Shaping a minibinder for an Imm-5-like domain-containing protein

The target, an Imm-5-like domain-containing protein: MNIYAYQRPTGEIQDIPALRKKYISIFETKDKIQIARFGLLYGQHILDITDTKPNTEITLAFEAIQEWIDGKVNYHKARNISFRHLYNMDAREEKEIIEKKIYKIIGQIASIPHVKAHGLWATDFAITLINRMYPNNLDEVQRERLKQIELIMNV

The starting binder, 92 residues long: SIVDRVIIDDANEALYEAKGVIANVYKKMKRKGKELTPEQQAALQKVRDGAAELERLLAAGDLDGAKKSRKELDKLMFKLEDLVHDGDDDDQ

This is the structural model for those sequences.
């Protein structure tokens, strides 16, 4: 079994497999602290492209990840925020679906201190967000995958 | 409905993650040259069974059951990852 096997998180994902493979090849060269640094940059990028102000839970999650990078706390702090607050948002209308996907991505990022592989799964979930925001638009998928590659190359 | 689609999307995301978690567990054990302990194997089997139950509920159209089953599957994955946590990554 391969944690990097290409799996569609929801329905038909529109993706660019070559760019996903490029990200994975770089991801495999990085240690967990480097992937956590990527997660902080990528989480902010997700907030930026969705014009989202971080709420308390997102702010606390980013702070907990940085504290873990700095050796001040163990992985449980960020992971508990992810599990208790970010994964369980309900959605009843379209704008809440986008917000829920943002929370899922940030929740995956906050789990990186526990298990590095969440840094891969976060980027796949982000493509489902792009597909929702820009249906049938491979140019926007390419833009996002290239941004993931840029950020992970520089950590 | 929007609510129904959200339940189905959540379930499919959890099923995707469950496959990844299981695969990551086997990759870690192979890399370390270790076999799963009985407790770890039981926790892994609970994730498999939870994923199968979620798939069954979706196929039956039982979306209220699927919503509850997805939350339980999240807990099972949480437990499995804790039991398998790599000592290199865990200086808690």
């Amino acid at each position: 079994m391969n944690i990097y096997a290409y799996q569609r998180p929801t329905g038909e994902i529109q993706d660019i497999p070559a760019l996903r493979k490029k990200y994975i090849s770089i991801f495999e060269t990085k240690d967990k602290i480097q992937i956590a640094r990527f997660g902080l940059l990528y989480g902010q990028h997700i907030l930026d492209i969705t014009d989202t102000k971080p709420n308390t839970e997102i702010t606390l999650a980013f702070e907990a990840i940085q504290e873990w990078i700095d050796g001040k706390v163990n992985y449980h702090k960020a992971r508990n925020i992810s599990f208790r607050h970010l994964y369980n948002m309900d959605a009843r209308e379209e704008k809440e679906i986008i917000e829920k996907k943002i929370y899922k991505i940030i929740g995956q990022i906050a789990s990186i201190p526990h298990v590095k592989a969440h840094g891969l799964w976060a980027t796949d979930f982000a493509i489902t967000l792009i597909n929702r925001m820009y249906p049938n638009n491979l140019d926007e998928v390419q833009r996002e995958r290239l941004k993931q590659i840029e950020l992970i190359m520089n950590v | 409905s929007i609510v129904d689609r959200v339940i189905i999307d959540d379930a499919n995301e959890a099923l995707y993650e469950a496959k990844g978690v299981i695969a990551n567990v086997y990759k870690k054990m192979k890399r370390k040259g270790k076999e799963l302990t009985p407790e770890q194997q039981a926790a892994l089997q609970k994730v498999r069974d939870g994923a199968a139950e979620l798939e069954r509920l979706l196929a039956a159209g039982d979306l209220d059951g699927a919503k509850k089953s997805r939350k339980e599957l999240d807990k099972l994955m949480f437990k499995l990852e804790d039991l398998v946590h790599d000592g290199d990554d865990d200086d808690q």

The target site is largely helical. It offers positive side chains (Arg79, Lys100, Lys101, Lys104, Arg132) alongside rings (Tyr87, His114, Trp121, Phe125). The binder faces it with its first and third helices and the loop that follows.

All structures and binding effects here come from computed models of the complex, not from measurement. Each candidate is compared with the template, the best design so far. Substituted residues belong to the binder, and the partners they touch belong to the target.

Problem: What comes of changing aspartate 9 to serine and glutamine 92 to methionine? Asp9, in the first helix, rests against Thr10, while Gln92, at the binder's tip, grazes Tyr75.

Solution: The pair is predicted to be harmful. Ser9 only brushes Lys101, and Met92 finds no lasting partner. Contact with Thr10 dwindles, which may explain the setback.

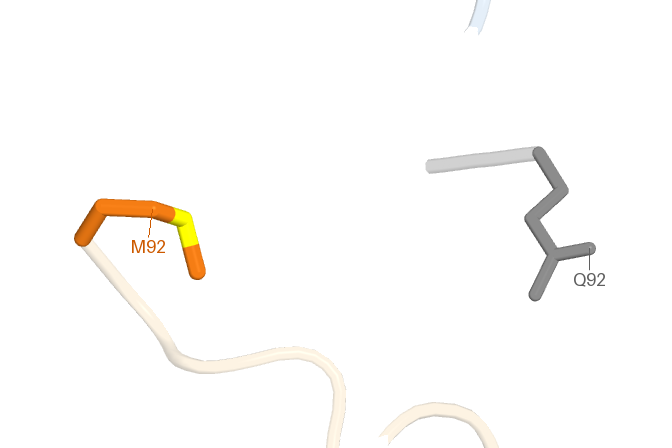
Glutamine 92 to methionine, with the old binder overlaid on the new pose, old side chain gray and new orange; target residues, blue in close-ups, are too distant to appear. The close-ups each come from a single predicted structure, whose polar contacts are dashed; some don't hold up in repeat predictions, and the text doesn't count them.

Problem: Tyr16 lies against Gln7, Pro9, Trp121, Asp124 and Phe125, hydrogen bonding to Asp124. Lys27, further along the first helix, touches Ile3 and bonds to Tyr4. How do tyrosine 16 to phenylalanine and lysine 27 to arginine fare?

Solution: Together they are predicted to be harmful. Phe16 touches only Asp124 and Phe125, and Arg27 only Ile3. Both hydrogen bonds vanish, a plausible cause; phenylalanine lacks the hydroxyl that Asp124 accepts a bond from.

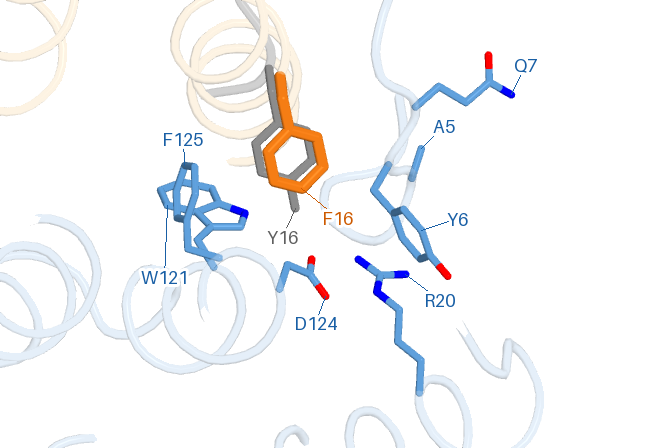
Tyrosine 16 to phenylalanine, near target Trp121, Asp124 and Phe125.

Problem: What about arginine 70 to lysine and aspartate 89 to phenylalanine? Arg70, in the third helix, hydrogen bonds to Asn88; Asp89, in the loop, has no regular partner.

Solution: These substitutions are predicted to be harmless, and the template stays. Lys70 merely skims Tyr87, and Phe89 remains unengaged, so the Asn88 bond seems dispensable.

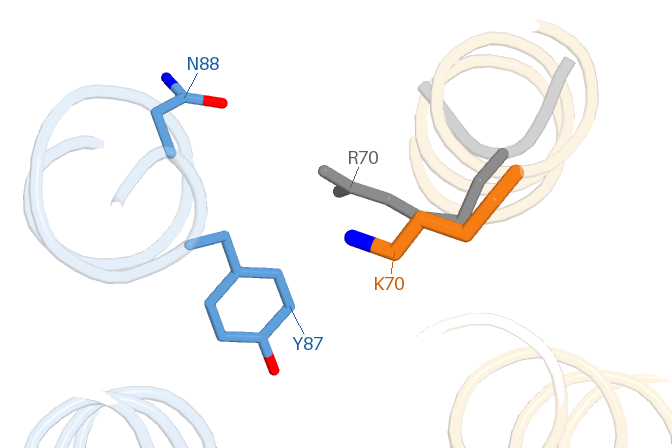
Arginine 70 to lysine, beside target Tyr87 and Asn88.

Problem: In the third helix, Lys71 grazes Asn88, while Glu81 meets Val115 and hydrogen bonds to His118. What follows from lysine 71 to glycine and glutamate 81 to leucine?

Solution: The predicted effect is neutral. Gly71 loses contact, and Leu81 lightly touches His114, Val115, His118 and Trp121. New contacts from binder Glu17 to Tyr87 and Phe125 may compensate.

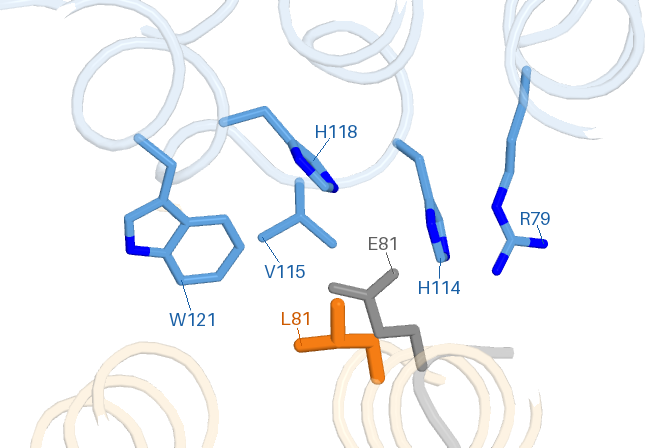
Glutamate 81 to leucine, among target His114, Val115, His118 and Trp121.

Problem: What happens with valine 6 to isoleucine and glutamate 13 to aspartate, both in the first helix? Val6 sits against Ala91, Ile97 and Lys100. Glu13 touches Pro9, Thr10 and Phe125, shares a backbone hydrogen bond with Pro9, and forms a salt bridge with Lys101.

Solution: This candidate is predicted to be harmless, without displacing the template. Ile6 swaps Lys100 for Arg92. The shorter Asp13 leaves Pro9 and Thr10 but pairs with Arg8, Lys101 and Lys104, apparently an even trade.

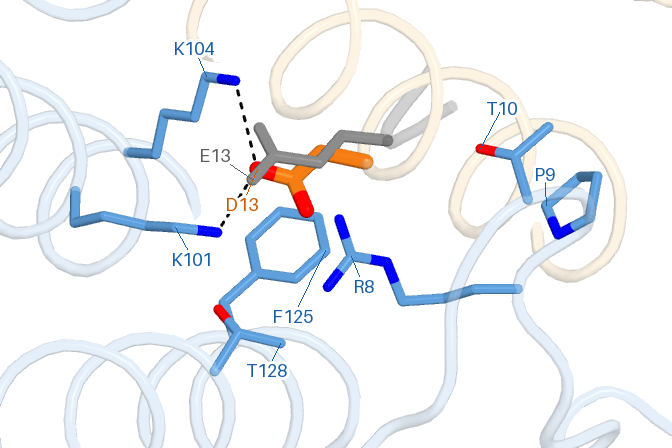
Glutamate 13 to aspartate, with target Arg8, Lys101, Lys104 and Phe125.

Problem: And if glutamate 13 to aspartate accompanies histidine 85 to phenylalanine? Glu13 has the partners just described, and His85, in the loop, leans on Tyr75 and His114.

Solution: The combination is predicted to be very helpful and becomes the template. Phe85 lies against His114 and Val115, with a backbone hydrogen bond to His114. Asp13 pairs with Lys101 and Lys104, and binder Asp9 and Asp10 gain salt bridges too. The previous candidate also had Asp13, which points toward the nonpolar ring at 85, although neither substitution is tested alone.

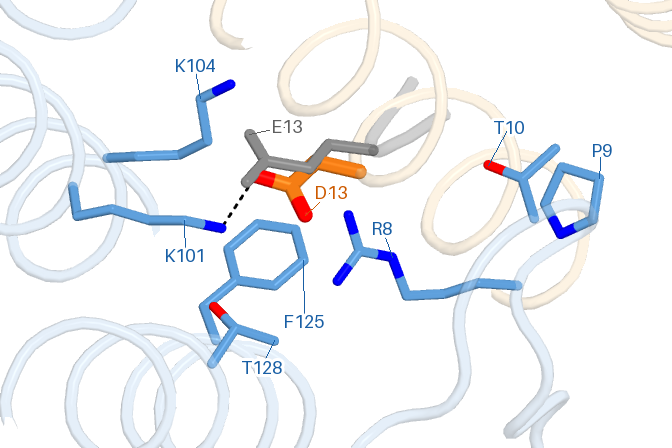
Glutamate 13 to aspartate, with target Lys101, Lys104 and Phe125.

Problem: Asp9 now pairs with Arg8, Lys101 and Arg132, and Asp13 with Lys101 and Lys104. What do aspartate 9 to tyrosine and aspartate 13 to arginine do?

Solution: They are predicted to be severely harmful. No reliable bound arrangement emerges, so new contacts cannot be read. Removing two acids and pushing a positive charge toward lysines probably creates repulsion.

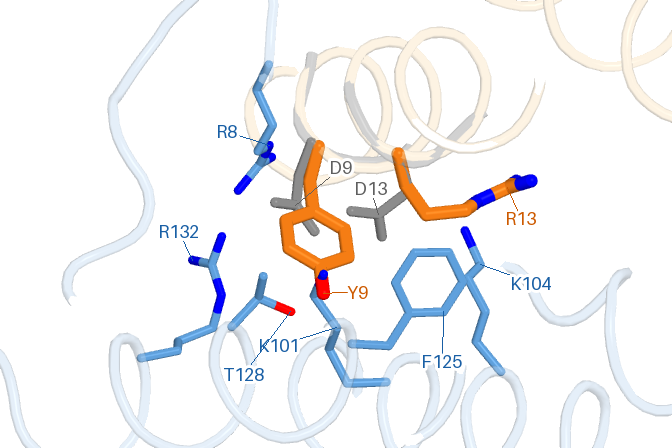
Aspartate 9 to tyrosine and aspartate 13 to arginine, overlaid on the template's pose near target Arg8, Lys101, Lys104 and Arg132.

Problem: How does the first helix take tyrosine 16 to arginine and valine 21 to leucine? Tyr16 contacts Ala5, Tyr6, Trp121 and Phe125 and bonds to Asp124; Val21 rests on Trp121.

Solution: A large harmful effect is predicted. Neither new residue holds a partner, and binder Asp9 and Asp10 each lose a salt bridge. The aromatic patch likely suits a flat ring better than a flexible, charged chain.

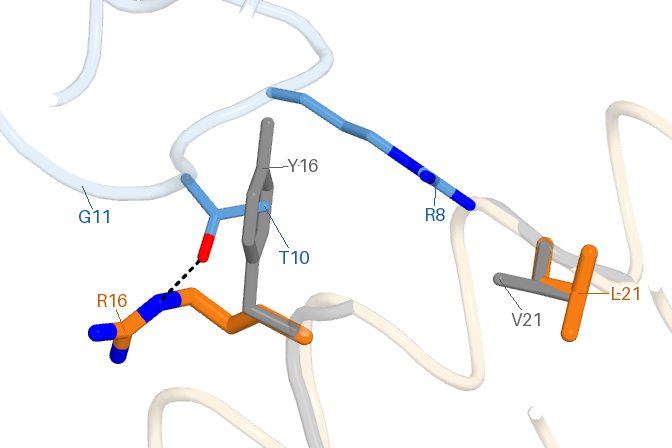
Tyrosine 16 to arginine and valine 21 to leucine, with the old binder overlaid on the new pose and target Arg8, Thr10 and Gly11 drawn.

Problem: Asn12, in the first helix, touches Arg8 and Pro9 and hydrogen bonds to Thr10. Asp86, in the loop, skims Tyr75. What of asparagine 12 to leucine and aspartate 86 to threonine?

Solution: The prediction is harmless, leaving the template unchanged. Leu12 settles against Pro9 and Thr10, perhaps replacing hydrogen bonds with nonpolar contact. Thr86 still skims Tyr75.

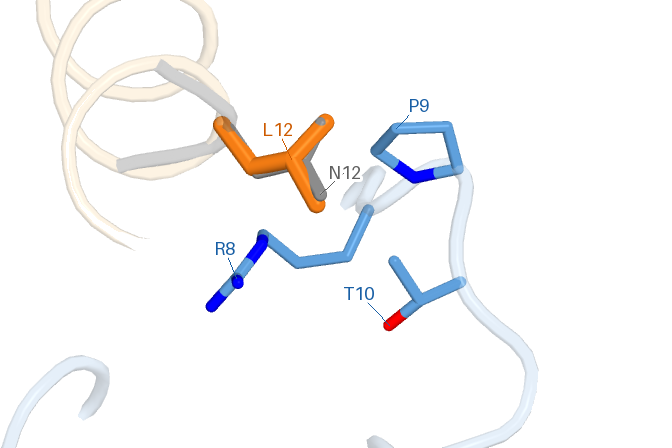
Asparagine 12 to leucine, beside target Arg8, Pro9 and Thr10.

Problem: What results from glutamate 17 to leucine and aspartate 82 to arginine? Glu17 hydrogen bonds to Gln108, and Asp82, in the third helix, pairs with Arg79.

Solution: This pair is predicted to be neutral. Leu17 lies against Gln108 and Trp121, while Arg82 touches Arg79 despite their matching charges. The added packing, and a new bond from binder Asp86 to Tyr75, may offset the repulsion.

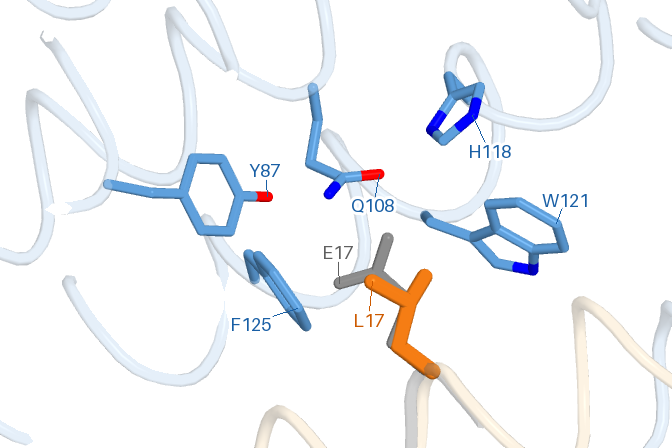
Glutamate 17 to leucine, near target Gln108 and Trp121.

Problem: Early in the first helix, Arg5 pairs with Glu94 but sits near the positive Arg132. Asp9 pairs with Arg8, Lys101 and Arg132. How do arginine 5 to glutamate and aspartate 9 to leucine compare?

Solution: They are predicted to be helpful and join the template. Glu5 forms a salt bridge with Arg132, while Leu9 just brushes Ile97 and Arg132. Binder Asp10 and Asp13 gain hydrogen bonds to Tyr87. Turning repulsion into attraction may outweigh Asp9's lost bridges, though the two substitutions cannot be separated.

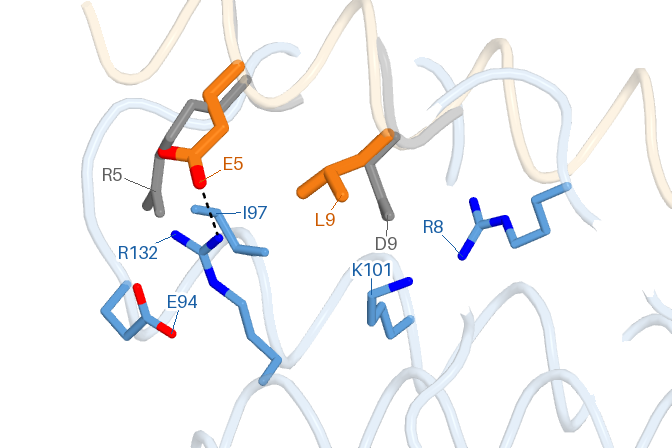
Arginine 5 to glutamate and aspartate 9 to leucine, with target Glu94, Ile97, Lys101 and Arg132.

Problem: What about isoleucine 22 to phenylalanine and aspartate 74 to tyrosine? Ile22, in the first helix, has no consistent target contact; Asp74, in the third, grazes Tyr87 and Lys104.

Solution: The candidate is predicted to be strongly harmful. Tyr74 meets Phe83 and Tyr87 and bonds to Lys104, but binder Asp10 and Asp13 lose their bonds to Tyr87. The new ring may disturb that network, or Phe22, still without a target partner, may strain the binder itself.

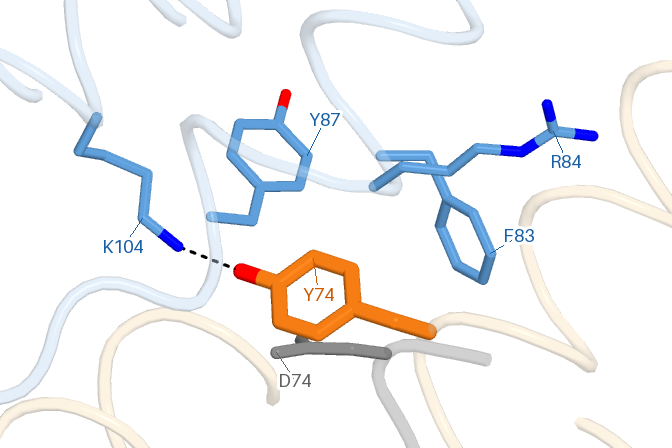
Aspartate 74 to tyrosine, among target Phe83, Arg84, Tyr87 and Lys104.

Problem: Asp13 bonds to Tyr87, pairs with Lys101 and touches Phe125. Phe78, in the third helix, rests on Arg79 and bonds to it through the backbone. What follows from aspartate 13 to isoleucine and phenylalanine 78 to tryptophan?

Solution: Very harmful is the prediction, with no trustworthy placement of the binder. Isoleucine can make neither of Asp13's polar links, a likely cause, although the bulkier Trp78 could contribute.

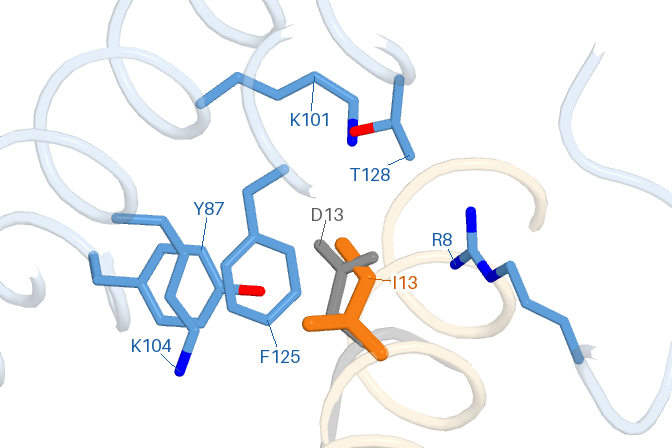
Aspartate 13 to isoleucine, overlaid on the template's pose near target Tyr87, Lys101 and Phe125.

Problem: How do valine 3 to leucine and phenylalanine 78 to isoleucine fare? Val3 lightly touches Ala91 and Arg92, and Phe78 engages Arg79 as before.

Solution: The pair is predicted to be harmless, and the template stands. Leu3 reaches Asp90 and Arg92, while Ile78 only grazes Arg79 and Arg84. Either the ring at 78 matters little or Leu3 makes up for it.

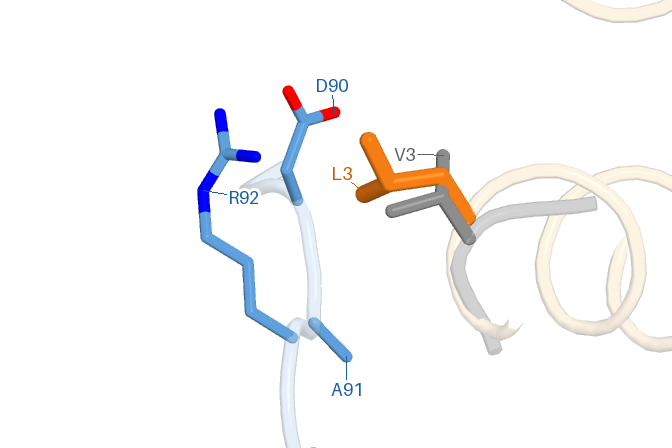
Valine 3 to leucine, beside target Asp90, Ala91 and Arg92.

Problem: Leu9 brushes Ile97 and Arg132, and Asp13 engages Tyr87, Lys101 and Phe125. What happens with leucine 9 to phenylalanine and aspartate 13 to leucine?

Solution: These substitutions are predicted to be harmful. Phe9 touches Thr10, Lys100 and Lys101, and Leu13 touches Thr10, Lys104 and Phe125. That packing seemingly cannot replace the salt bridge at 13 and the Tyr87 bonds, which binder Asp10 also loses.

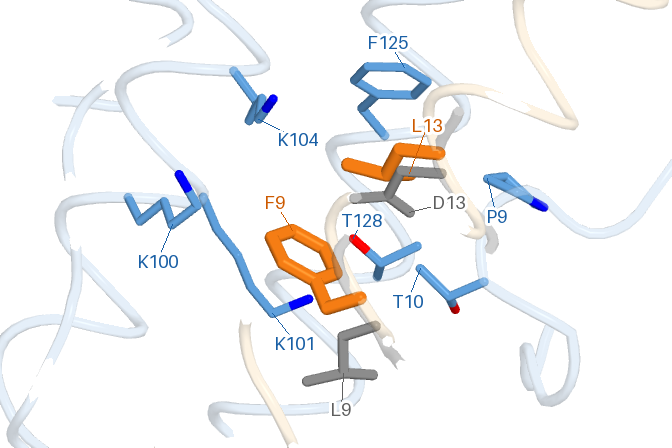
Leucine 9 to phenylalanine and aspartate 13 to leucine, with target Thr10, Lys100, Lys101, Lys104 and Phe125.

Problem: What comes of glycine 20 to serine and phenylalanine 85 to threonine? Gly20, in the first helix, skims Ile3 and Trp121; Phe85 covers His114 and Val115.

Solution: A harmful effect is predicted. Ser20 meets Trp121, and Thr85 bonds to His114 but leaves Val115. Binder Asp10 and Asp13 again lose Tyr87. A small polar residue probably fills this spot less well than phenylalanine, though Ser20 may share the blame.

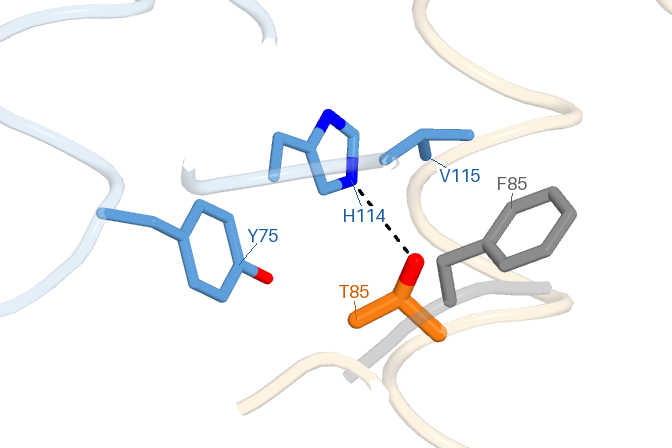
Phenylalanine 85 to threonine, near target Tyr75, His114 and Val115.

The best design overall carries Glu5, Leu9, Asp13 and Phe85. It is predicted to bind far better than the starting binder, through a confidently modelled interface.

Its sequence: SIVDEVIILDANDALYEAKGVIANVYKKMKRKGKELTPEQQAALQKVRDGAAELERLLAAGDLDGAKKSRKELDKLMFKLEDLVFDGDDDDQ

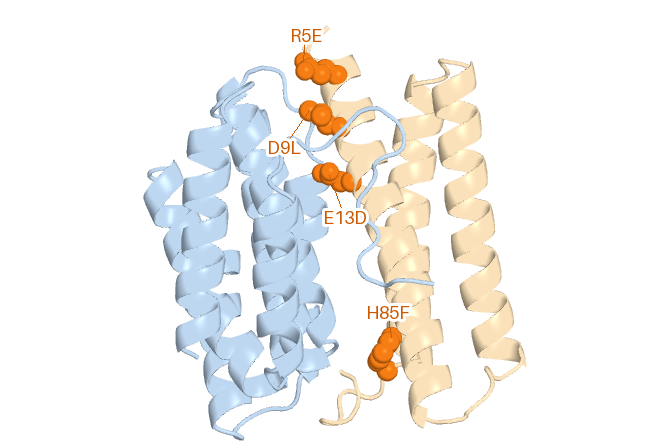
The final complex, target pale blue and binder pale orange, with side chains that differ from the start as orange spheres.

The predictions favor acids along the binder's first helix: Glu5 facing target Arg132, Asp10 facing Lys100 and Asp13 facing Lys101, with both aspartates bonding to Tyr87. They also favor two rings, binder Tyr16 against Phe125 and bonded to Asp124, and binder Phe85 against His114 and Val115. Positions 12, 17, 70, 81 and 82 appear more forgiving, and position 9 can do without its charge when position 5 is acidic. Since the substitutions come in pairs, the warnings are inferences: avoid positive or nonpolar residues at 13, replacing the rings at 16 and 85, and added bulk at 22 and 74 together.